# Reading a nanobody interface on an AlpA family protein

A lone tryptophan stands out in this binding site, on a helix it shares with a leucine, an aspartate and a threonine. The target is an AlpA family phage regulatory protein from Cupriavidus, and the binder is a 121-residue nanobody. Every structure and every change in binding described here is computed rather than measured.

Target sequence: MQSPSTAYFDAHDLAVILKVTPAAVVRRSKRRPHTLPAPAPAPAHLGPRFPLRWRQADVDVWLTERASPHQDE

Starting nanobody: EVQLVESGGGLVQPGGSLRLSCAASGSISDVVRLAWYRQAPGKGRELVAGIILGRFISYADSVKGRFTISRDNAKNTLYLQMNSLRPEDTAVYYCAFQKYYLRGERFIAYWGQGTLVTVSS

A model of the two together, with the target as the first chain:
Amino acid sequence: MQSPSTAYFDAHDLAVILKVTPAAVVRRSKRRPHTLPAPAPAPAHLGPRFPLRWRQADVDVWLTERASPHQDE
Amino acid sequence: EVQLVESGGGLVQPGGSLRLSCAASGSISDVVRLAWYRQAPGKGRELVAGIILGRFISYADSVKGRFTISRDNAKNTLYLQMNSLRPEDTAVYYCAFQKYYLRGERFIAYWGQGTLVTVSS
């Protein structure tokens, strides 16, 4: 266990990034999961009640993979 | 439209310091991530440091403890303070502002022209 500063994004944070509502983020995570970073796994002791979260490292990779250059004009 | 201008690159000895600046003109209200990338000759462009939503700061492992990303909201400027420079830090450094499309499925990155950093005896 190396990184003590692991930050998590919640559906509200992704909603700000995507300019949608948090409810839309939740729906997108179910309907088109490949368009979002992989969610953080629920700890076993919390089971299905664990809230939807994303690790900062996965969000960083997701944004880096989508850092397309602006089309030249 | 956002235009980005990098400055602060140059030739420096190993162990030295440089401070890169990236001044933005135009609106940055939609910016998701402010970042510095670098590209060494013959290599791909790599993320050096980034700030997401103005809150979440990250660094490449190779620069942690030596580089500091920061911004000045009043001047609309992103900085990279580079200390303890090494020859392997030699690269063209680019600032990038990532914005999101409506409907949120893709992002566009706006890039500056790049500023060359050479670390050599």

Numbering runs sequentially along each chain, without an antibody scheme. In the starting model, CDR1 places R33 against target D60, L63 and T64. CDR2 lays I52, L53 and F56 across a surface that includes target F9, D13 and I17, while CDR3 sets F107 beside the tryptophan, W62. Each mutant is made from and compared with the best design so far, the incumbent. All substitutions are in the binder.

1. Y100->L with G104->T seems to do nothing to predicted binding. In CDR3, Y100 rests on target K19, whereas the leucine meets neighboring L18, so one packing contact may simply replace another. Position 104 has no lasting contact as glycine or threonine. The starting design remains the incumbent.

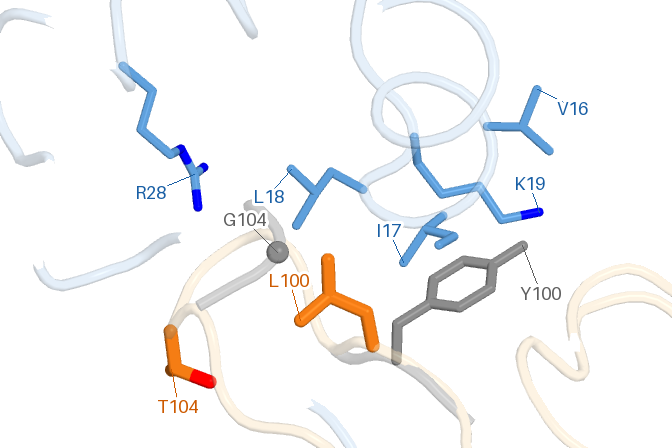
Y100->L and G104->T near target I17, L18 and K19, with old side chains in gray, new ones in orange and target residues in blue. Here and below, any dashes link polar atoms that lie close in one sampled model; a bond that most other predictions lack is treated as absent in the text.

2. I52->V with R106->K is predicted to help binding. The shorter valine in CDR2 keeps target F9 and L63 but leaves D60, while position 106 in CDR3 has no steady partner either way. Binder R33 and Q98 gain hydrogen bonds to the backbones of target D60 and R66, respectively, and L53 reaches target V16, although Y100 stops packing against target K19. Trimming the side chain may let its neighbors settle, but neither substitution is tested alone. Both are carried forward.

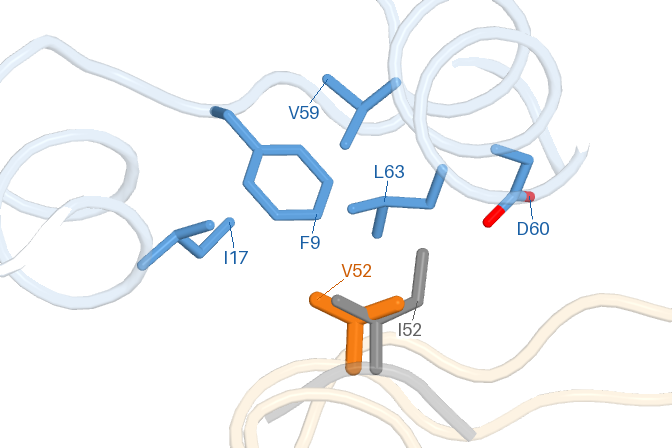
I52->V beside target F9, D60 and L63.

3. For L53->S with F56->G, predicted affinity falls far below the incumbent's. Binder L53 covers target F9, D13, V16 and I17, and F56 covers target A7, F9, D13 and Q56. The mutant cannot be placed reliably, so its contacts are unknown. Stripping two large nonpolar side chains from CDR2 probably leaves too little to cover this patch.

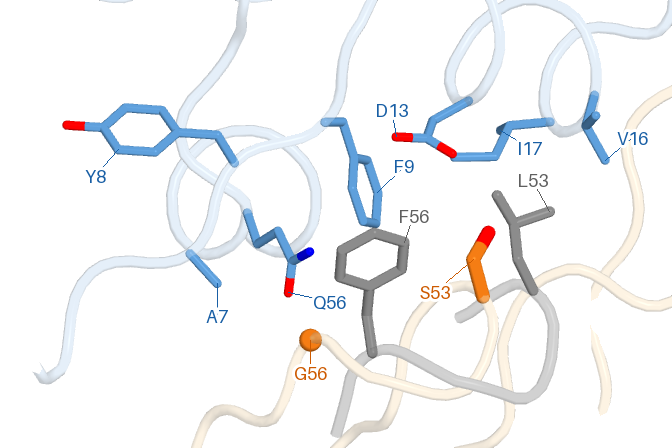
L53->S and F56->G with target F9, D13, V16, I17 and Q56.

4. F56->W with Y100->I seems to hurt predicted binding. Tryptophan retains target F9 and D13 but loses A7 and Q56, so a bigger ring buys no extra coverage. Isoleucine preserves the tyrosine's contact with target L18 and its backbone hydrogen bond to K19, and adds I17. Binder R103 gains contacts, while V52, L53 and F107 each lose one. The bulky ring may unsettle nearby packing, though either substitution could be responsible.

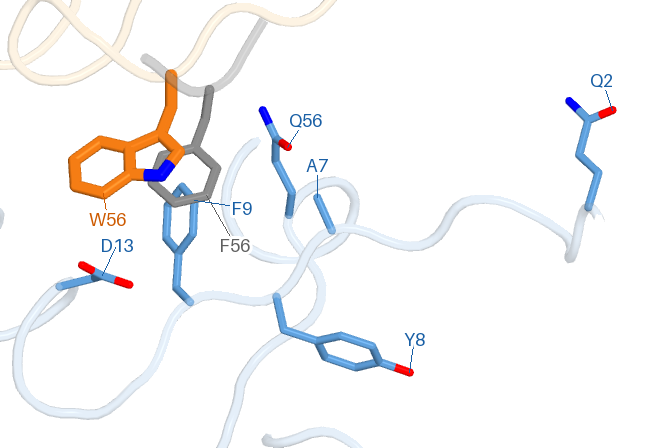
F56->W near target A7, F9, D13 and Q56.

5. The V32->I change is predicted to be neutral for binding. This CDR1 valine touches target I17, and isoleucine extends to L63 as well. There appears to be room for another carbon, but an added contact need not mean a better design. The incumbent keeps its valine.

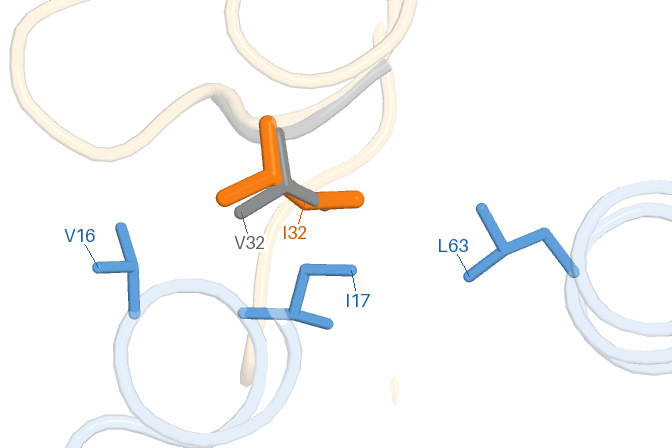
V32->I alongside target V16, I17 and L63.

6. For R33->P, predicted affinity drops steeply from the incumbent's. The arginine forms a salt bridge with target D60, donates hydrogen bonds to that residue's backbone and to T64, and lies against L63. With proline, no dependable bound arrangement emerges. Proline cannot supply those polar interactions and also restricts the backbone, so the loss may reflect both missing contacts and a distorted CDR1.

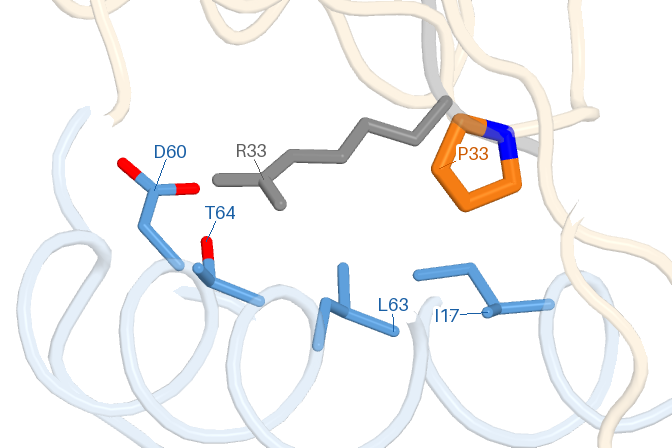
R33->P with target D60, L63 and T64.

7. V52->R with F56->M seems to hurt predicted binding badly. Binder V52 sits against the nonpolar target residues F9 and L63, with the F56 ring also on F9. The mutant's position on the target is too uncertain to read contacts from. A long, charged arginine plausibly fits poorly in the valine's place, and flexible methionine may be a poor stand-in for a flat ring.

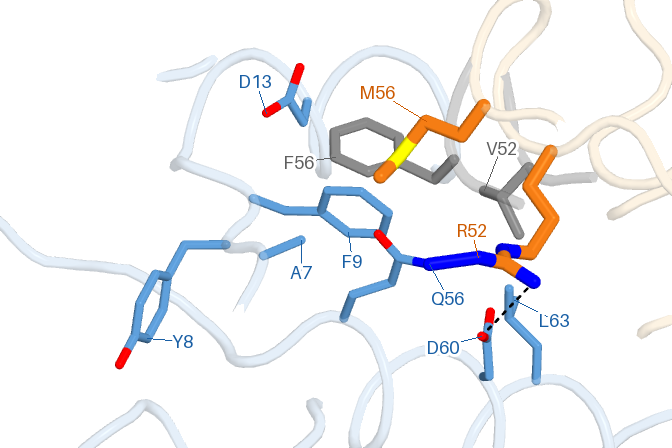
V52->R and F56->M among target F9, D13, Q56, D60 and L63.

8. The L53->S change is predicted to hurt binding severely. Where leucine lies across target F9, D13, V16 and I17, serine only grazes V16 and I17. Binder D30 also loses its salt bridge to target K19, and F56 leaves target Q56. This isolates one half of mutant 3 and shows that it is damaging alone, probably because a small polar group cannot cover the nonpolar face of this helix.

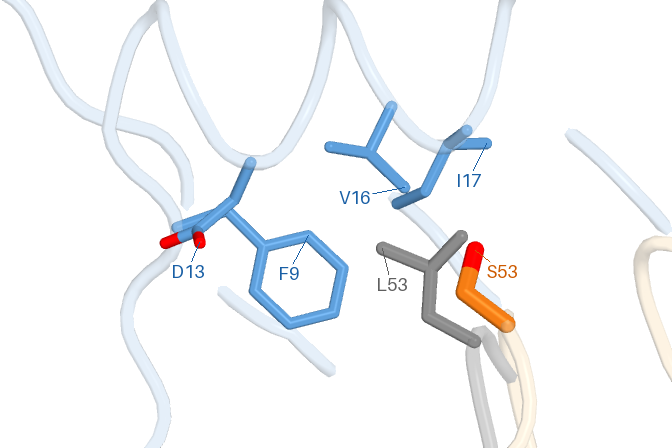
L53->S facing target F9, D13, V16 and I17.

9. For R33->K with F56->S, computed affinity is far below the incumbent's. The model settles on no trustworthy placement. Lysine keeps the positive charge but lacks arginine's branched head, which engages target D60 and T64 together, and serine removes the ring from target F9. Because the two come as a pair, we cannot tell whether lysine alone would be tolerated.

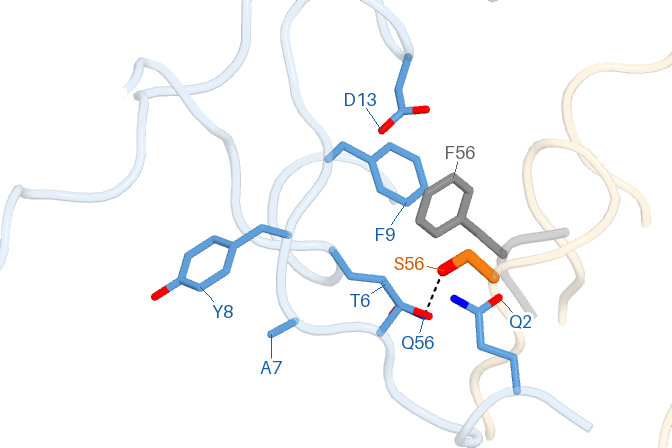
F56->S near target A7, F9, D13 and Q56.

10. Y100->P with F107->S seems to hurt modelled binding. Binder F107 nestles among target I17, W62, L63 and R66, whereas serine merely brushes S68. Proline touches target K19 but gives up the tyrosine's backbone hydrogen bond to it and the contact with L18. New hydrogen bonds, from binder Y37 to target T64 and from binder Y101 to target I17, apparently fail to make up the difference.

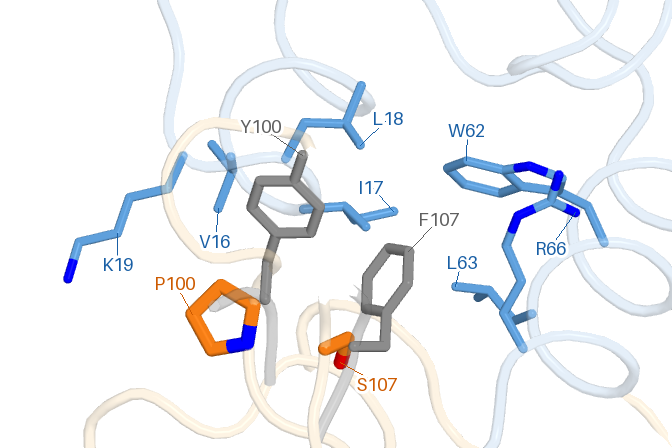
Y100->P and F107->S with target I17, K19, W62, L63 and R66.

11. R33->W with K106->E is predicted to hurt binding greatly. Tryptophan still lies against target L63 but loses the arginine's salt bridge and hydrogen bonds at D60 and T64. Binder D30 and Q98 lose interactions too. Position 106 holds no stable contact before or after, which makes the missing arginine the likelier cause, although the charge reversal could act at a distance.

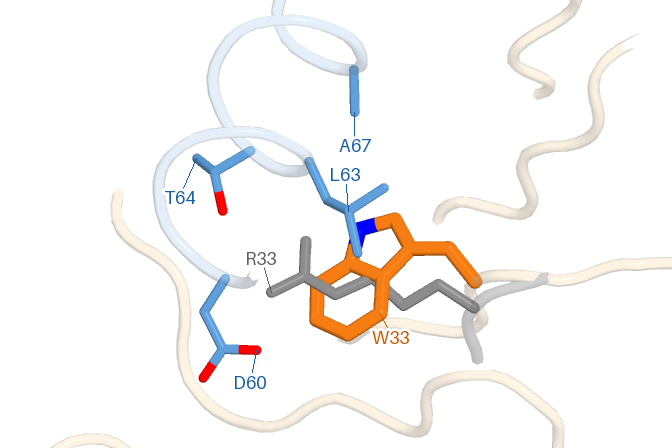
R33->W beside target D60, L63, T64 and A67.

12. For L53->N with F107->L, predicted affinity shows a large decline. Asparagine stays on target V16 and I17 and hydrogen-bonds to the D13 backbone, but no longer reaches F9. Leucine at 107 keeps only target R66, abandoning I17, W62 and L63. A new hydrogen bond seems poor payment for nonpolar packing lost in two loops.

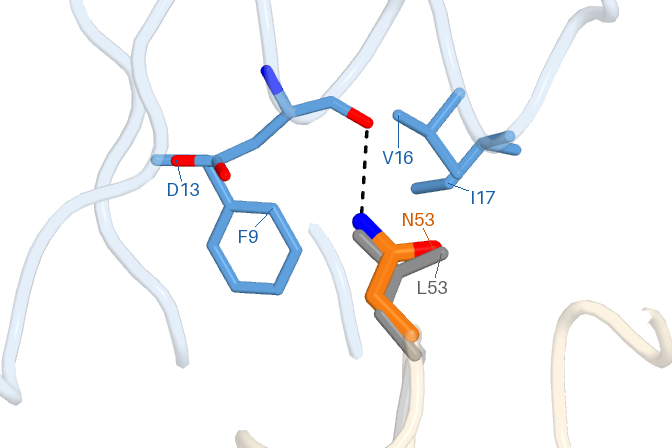
L53->N next to target F9, D13, V16 and I17.

13. R33->D with F107->T seems to do great harm to predicted binding. No reliable complex is obtained, so the explanation rests on the incumbent's contacts. Aspartate would put a negative charge near target D60, replacing attraction with repulsion, and threonine is probably too short to span target I17, W62 and L63 as phenylalanine does.

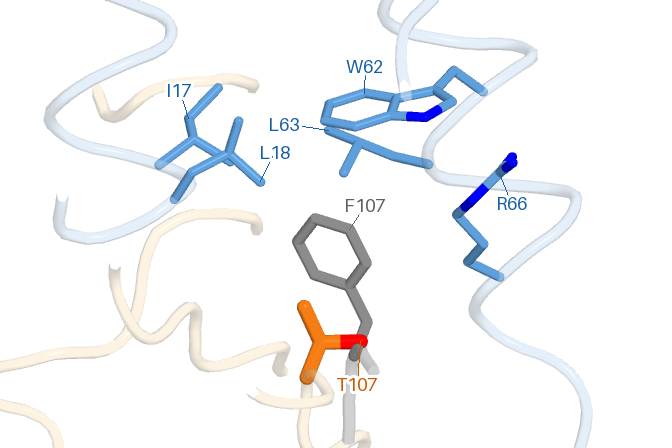
F107->T, with the mutant laid onto the incumbent's pose, near target I17, W62, L63 and R66.

14. The G104->R change is predicted to help binding. Neither glycine nor arginine at this CDR3 position makes a persistent contact with the target, and the only gain elsewhere is binder V32 touching target L63. The contacts do not explain the result, especially as a similar gain in mutant 5 is neutral. R104 joins V52 and K106 in the new incumbent.

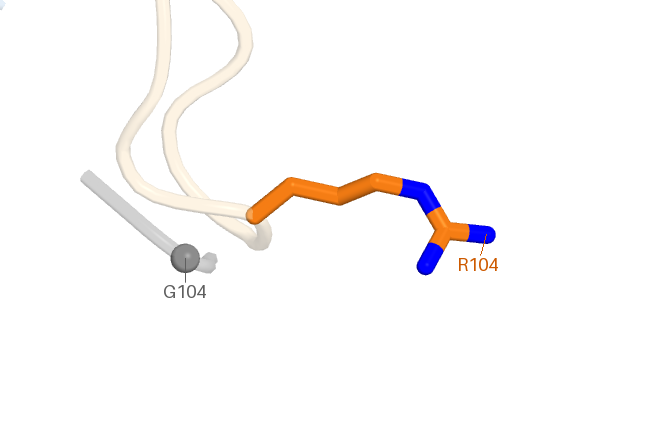
G104->R, with no target residue close enough to be drawn.

15. For L34->K with I108->L, predicted affinity improves on the incumbent's. Leucine at 108 in CDR3 reaches target H70, where isoleucine has no steady partner, while binder L102 loses its contact with target K19. Position 34 in CDR1 makes no lasting contact in either form. Leucine's different branching may extend the edge of the interface, but an indirect effect of the lysine cannot be excluded. Both substitutions are carried forward.

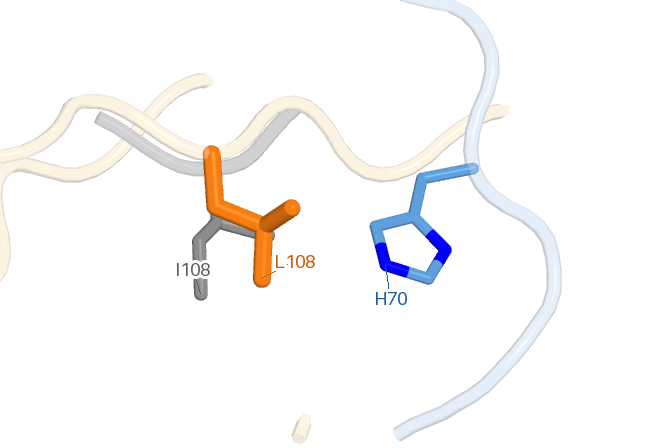
I108->L beside target H70.

16. S58->T with F107->Q seems to hurt predicted binding severely. Threonine in CDR2 keeps the serine's hydrogen bond to target D60 and adds one to Q56. Glutamine, however, retains only R66 from the phenylalanine's target partners, losing I17, L18, W62 and L63. Binder R33 and Q98 also lose hydrogen bonds to the target backbone. The missing ring probably outweighs whatever threonine adds.

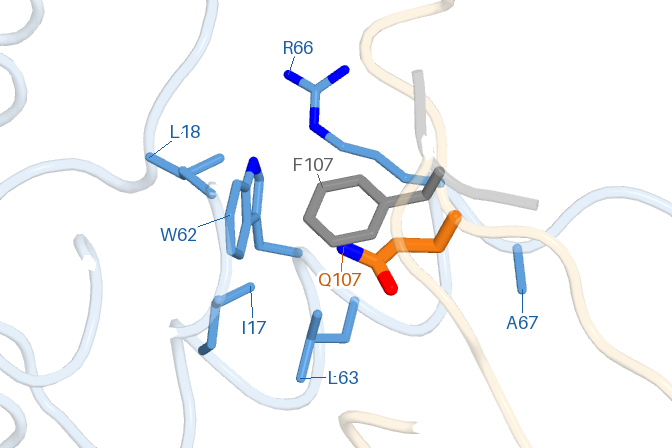
F107->Q among target I17, L18, W62, L63 and R66.

17. F56->H with Y100->I is predicted to hurt binding. The smaller, more polar histidine holds on to target F9 but loses D13 and Q56. Isoleucine again preserves the contact with target L18 and the backbone hydrogen bond to K19. That points tentatively to position 56, although Y100->I also appears in the decline of mutant 4 and cannot be cleared.

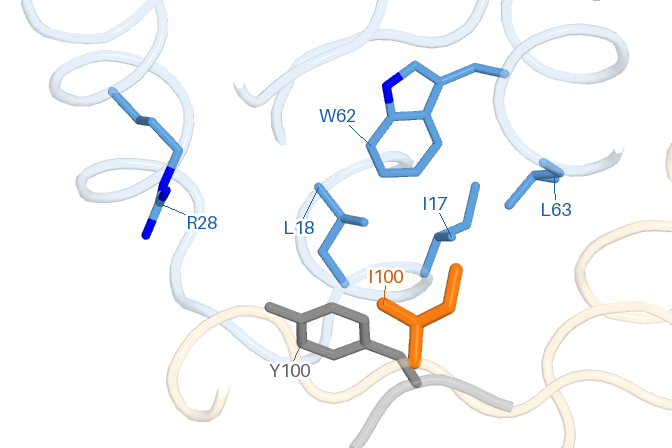
Y100->I near target I17, L18 and R28.

18. For F56->Q with F107->Y, computed affinity lies far below the incumbent's. The new glutamine touches only the target's own Q56, leaving F9 and D13, and tyrosine keeps none of the contacts of F107. The nanobody shifts on the target, and binder R33 and I57 lose hydrogen bonds. The tyrosine's hydroxyl may be hard to accommodate near target W62, but losing the CDR2 ring could also drive the shift.

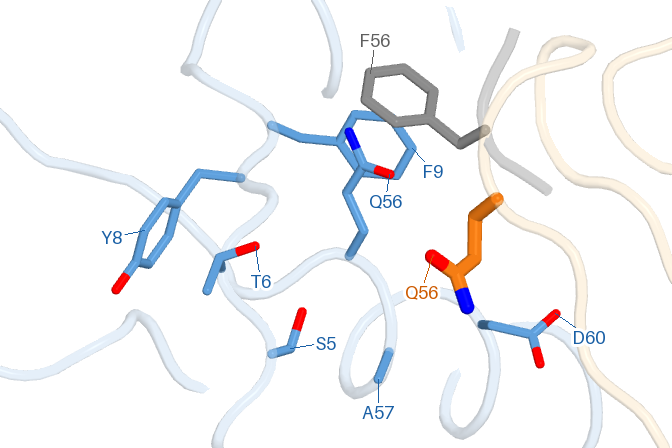
Binder F56->Q with target Y8, F9, Q56 and D60.

The best design overall is mutant 15, which carries L34->K, I52->V, G104->R, R106->K and I108->L. It is predicted to bind far better than the starting nanobody, and its interface is modelled with confidence.

Final nanobody: EVQLVESGGGLVQPGGSLRLSCAASGSISDVVRKAWYRQAPGKGRELVAGIVLGRFISYADSVKGRFTISRDNAKNTLYLQMNSLRPEDTAVYYCAFQKYYLRREKFLAYWGQGTLVTVSS

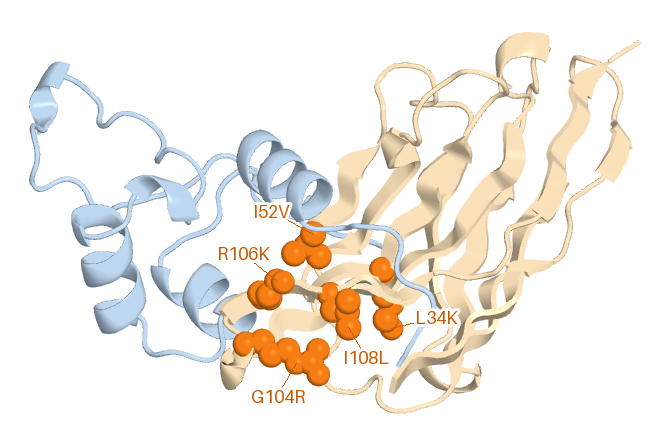
The whole final complex, with the target in pale blue, the binder in pale orange and the side chains that differ from the start as orange spheres.

The predictions favor a binder that covers the target's nonpolar surface and pairs with the charges around it. Arginine suits binder position 33, where it engages target D60, L63 and T64 at once, and leucine suits position 53, against target V16 and I17. Single substitutions support both choices. Phenylalanine is favored at 56, on target F9, and at 107, among target I17, L18, W62 and L63. Every mutant that replaces either ring fares worse, although each carries a second substitution.

Around this core, the favored design has a compact valine at 52 and a leucine at 108 reaching target H70. Binder S58 and Q98 supply hydrogen bonds, and D30, R55 and E105 form salt bridges with target K19, D13 and R32, respectively. Position 32 accepts isoleucine, and position 100 appears to accept leucine. Arginine is preferred to glycine at 104, for reasons the contacts do not reveal.

The predictions argue against small or polar replacements at 53, 56 and 107, against giving up the arginine at 33, and, less certainly, against a long charged side chain at 52. Even another aromatic ring should not be assumed to stand in for either phenylalanine. The predicted gains all come with R33, L53, F56 and F107 left in place.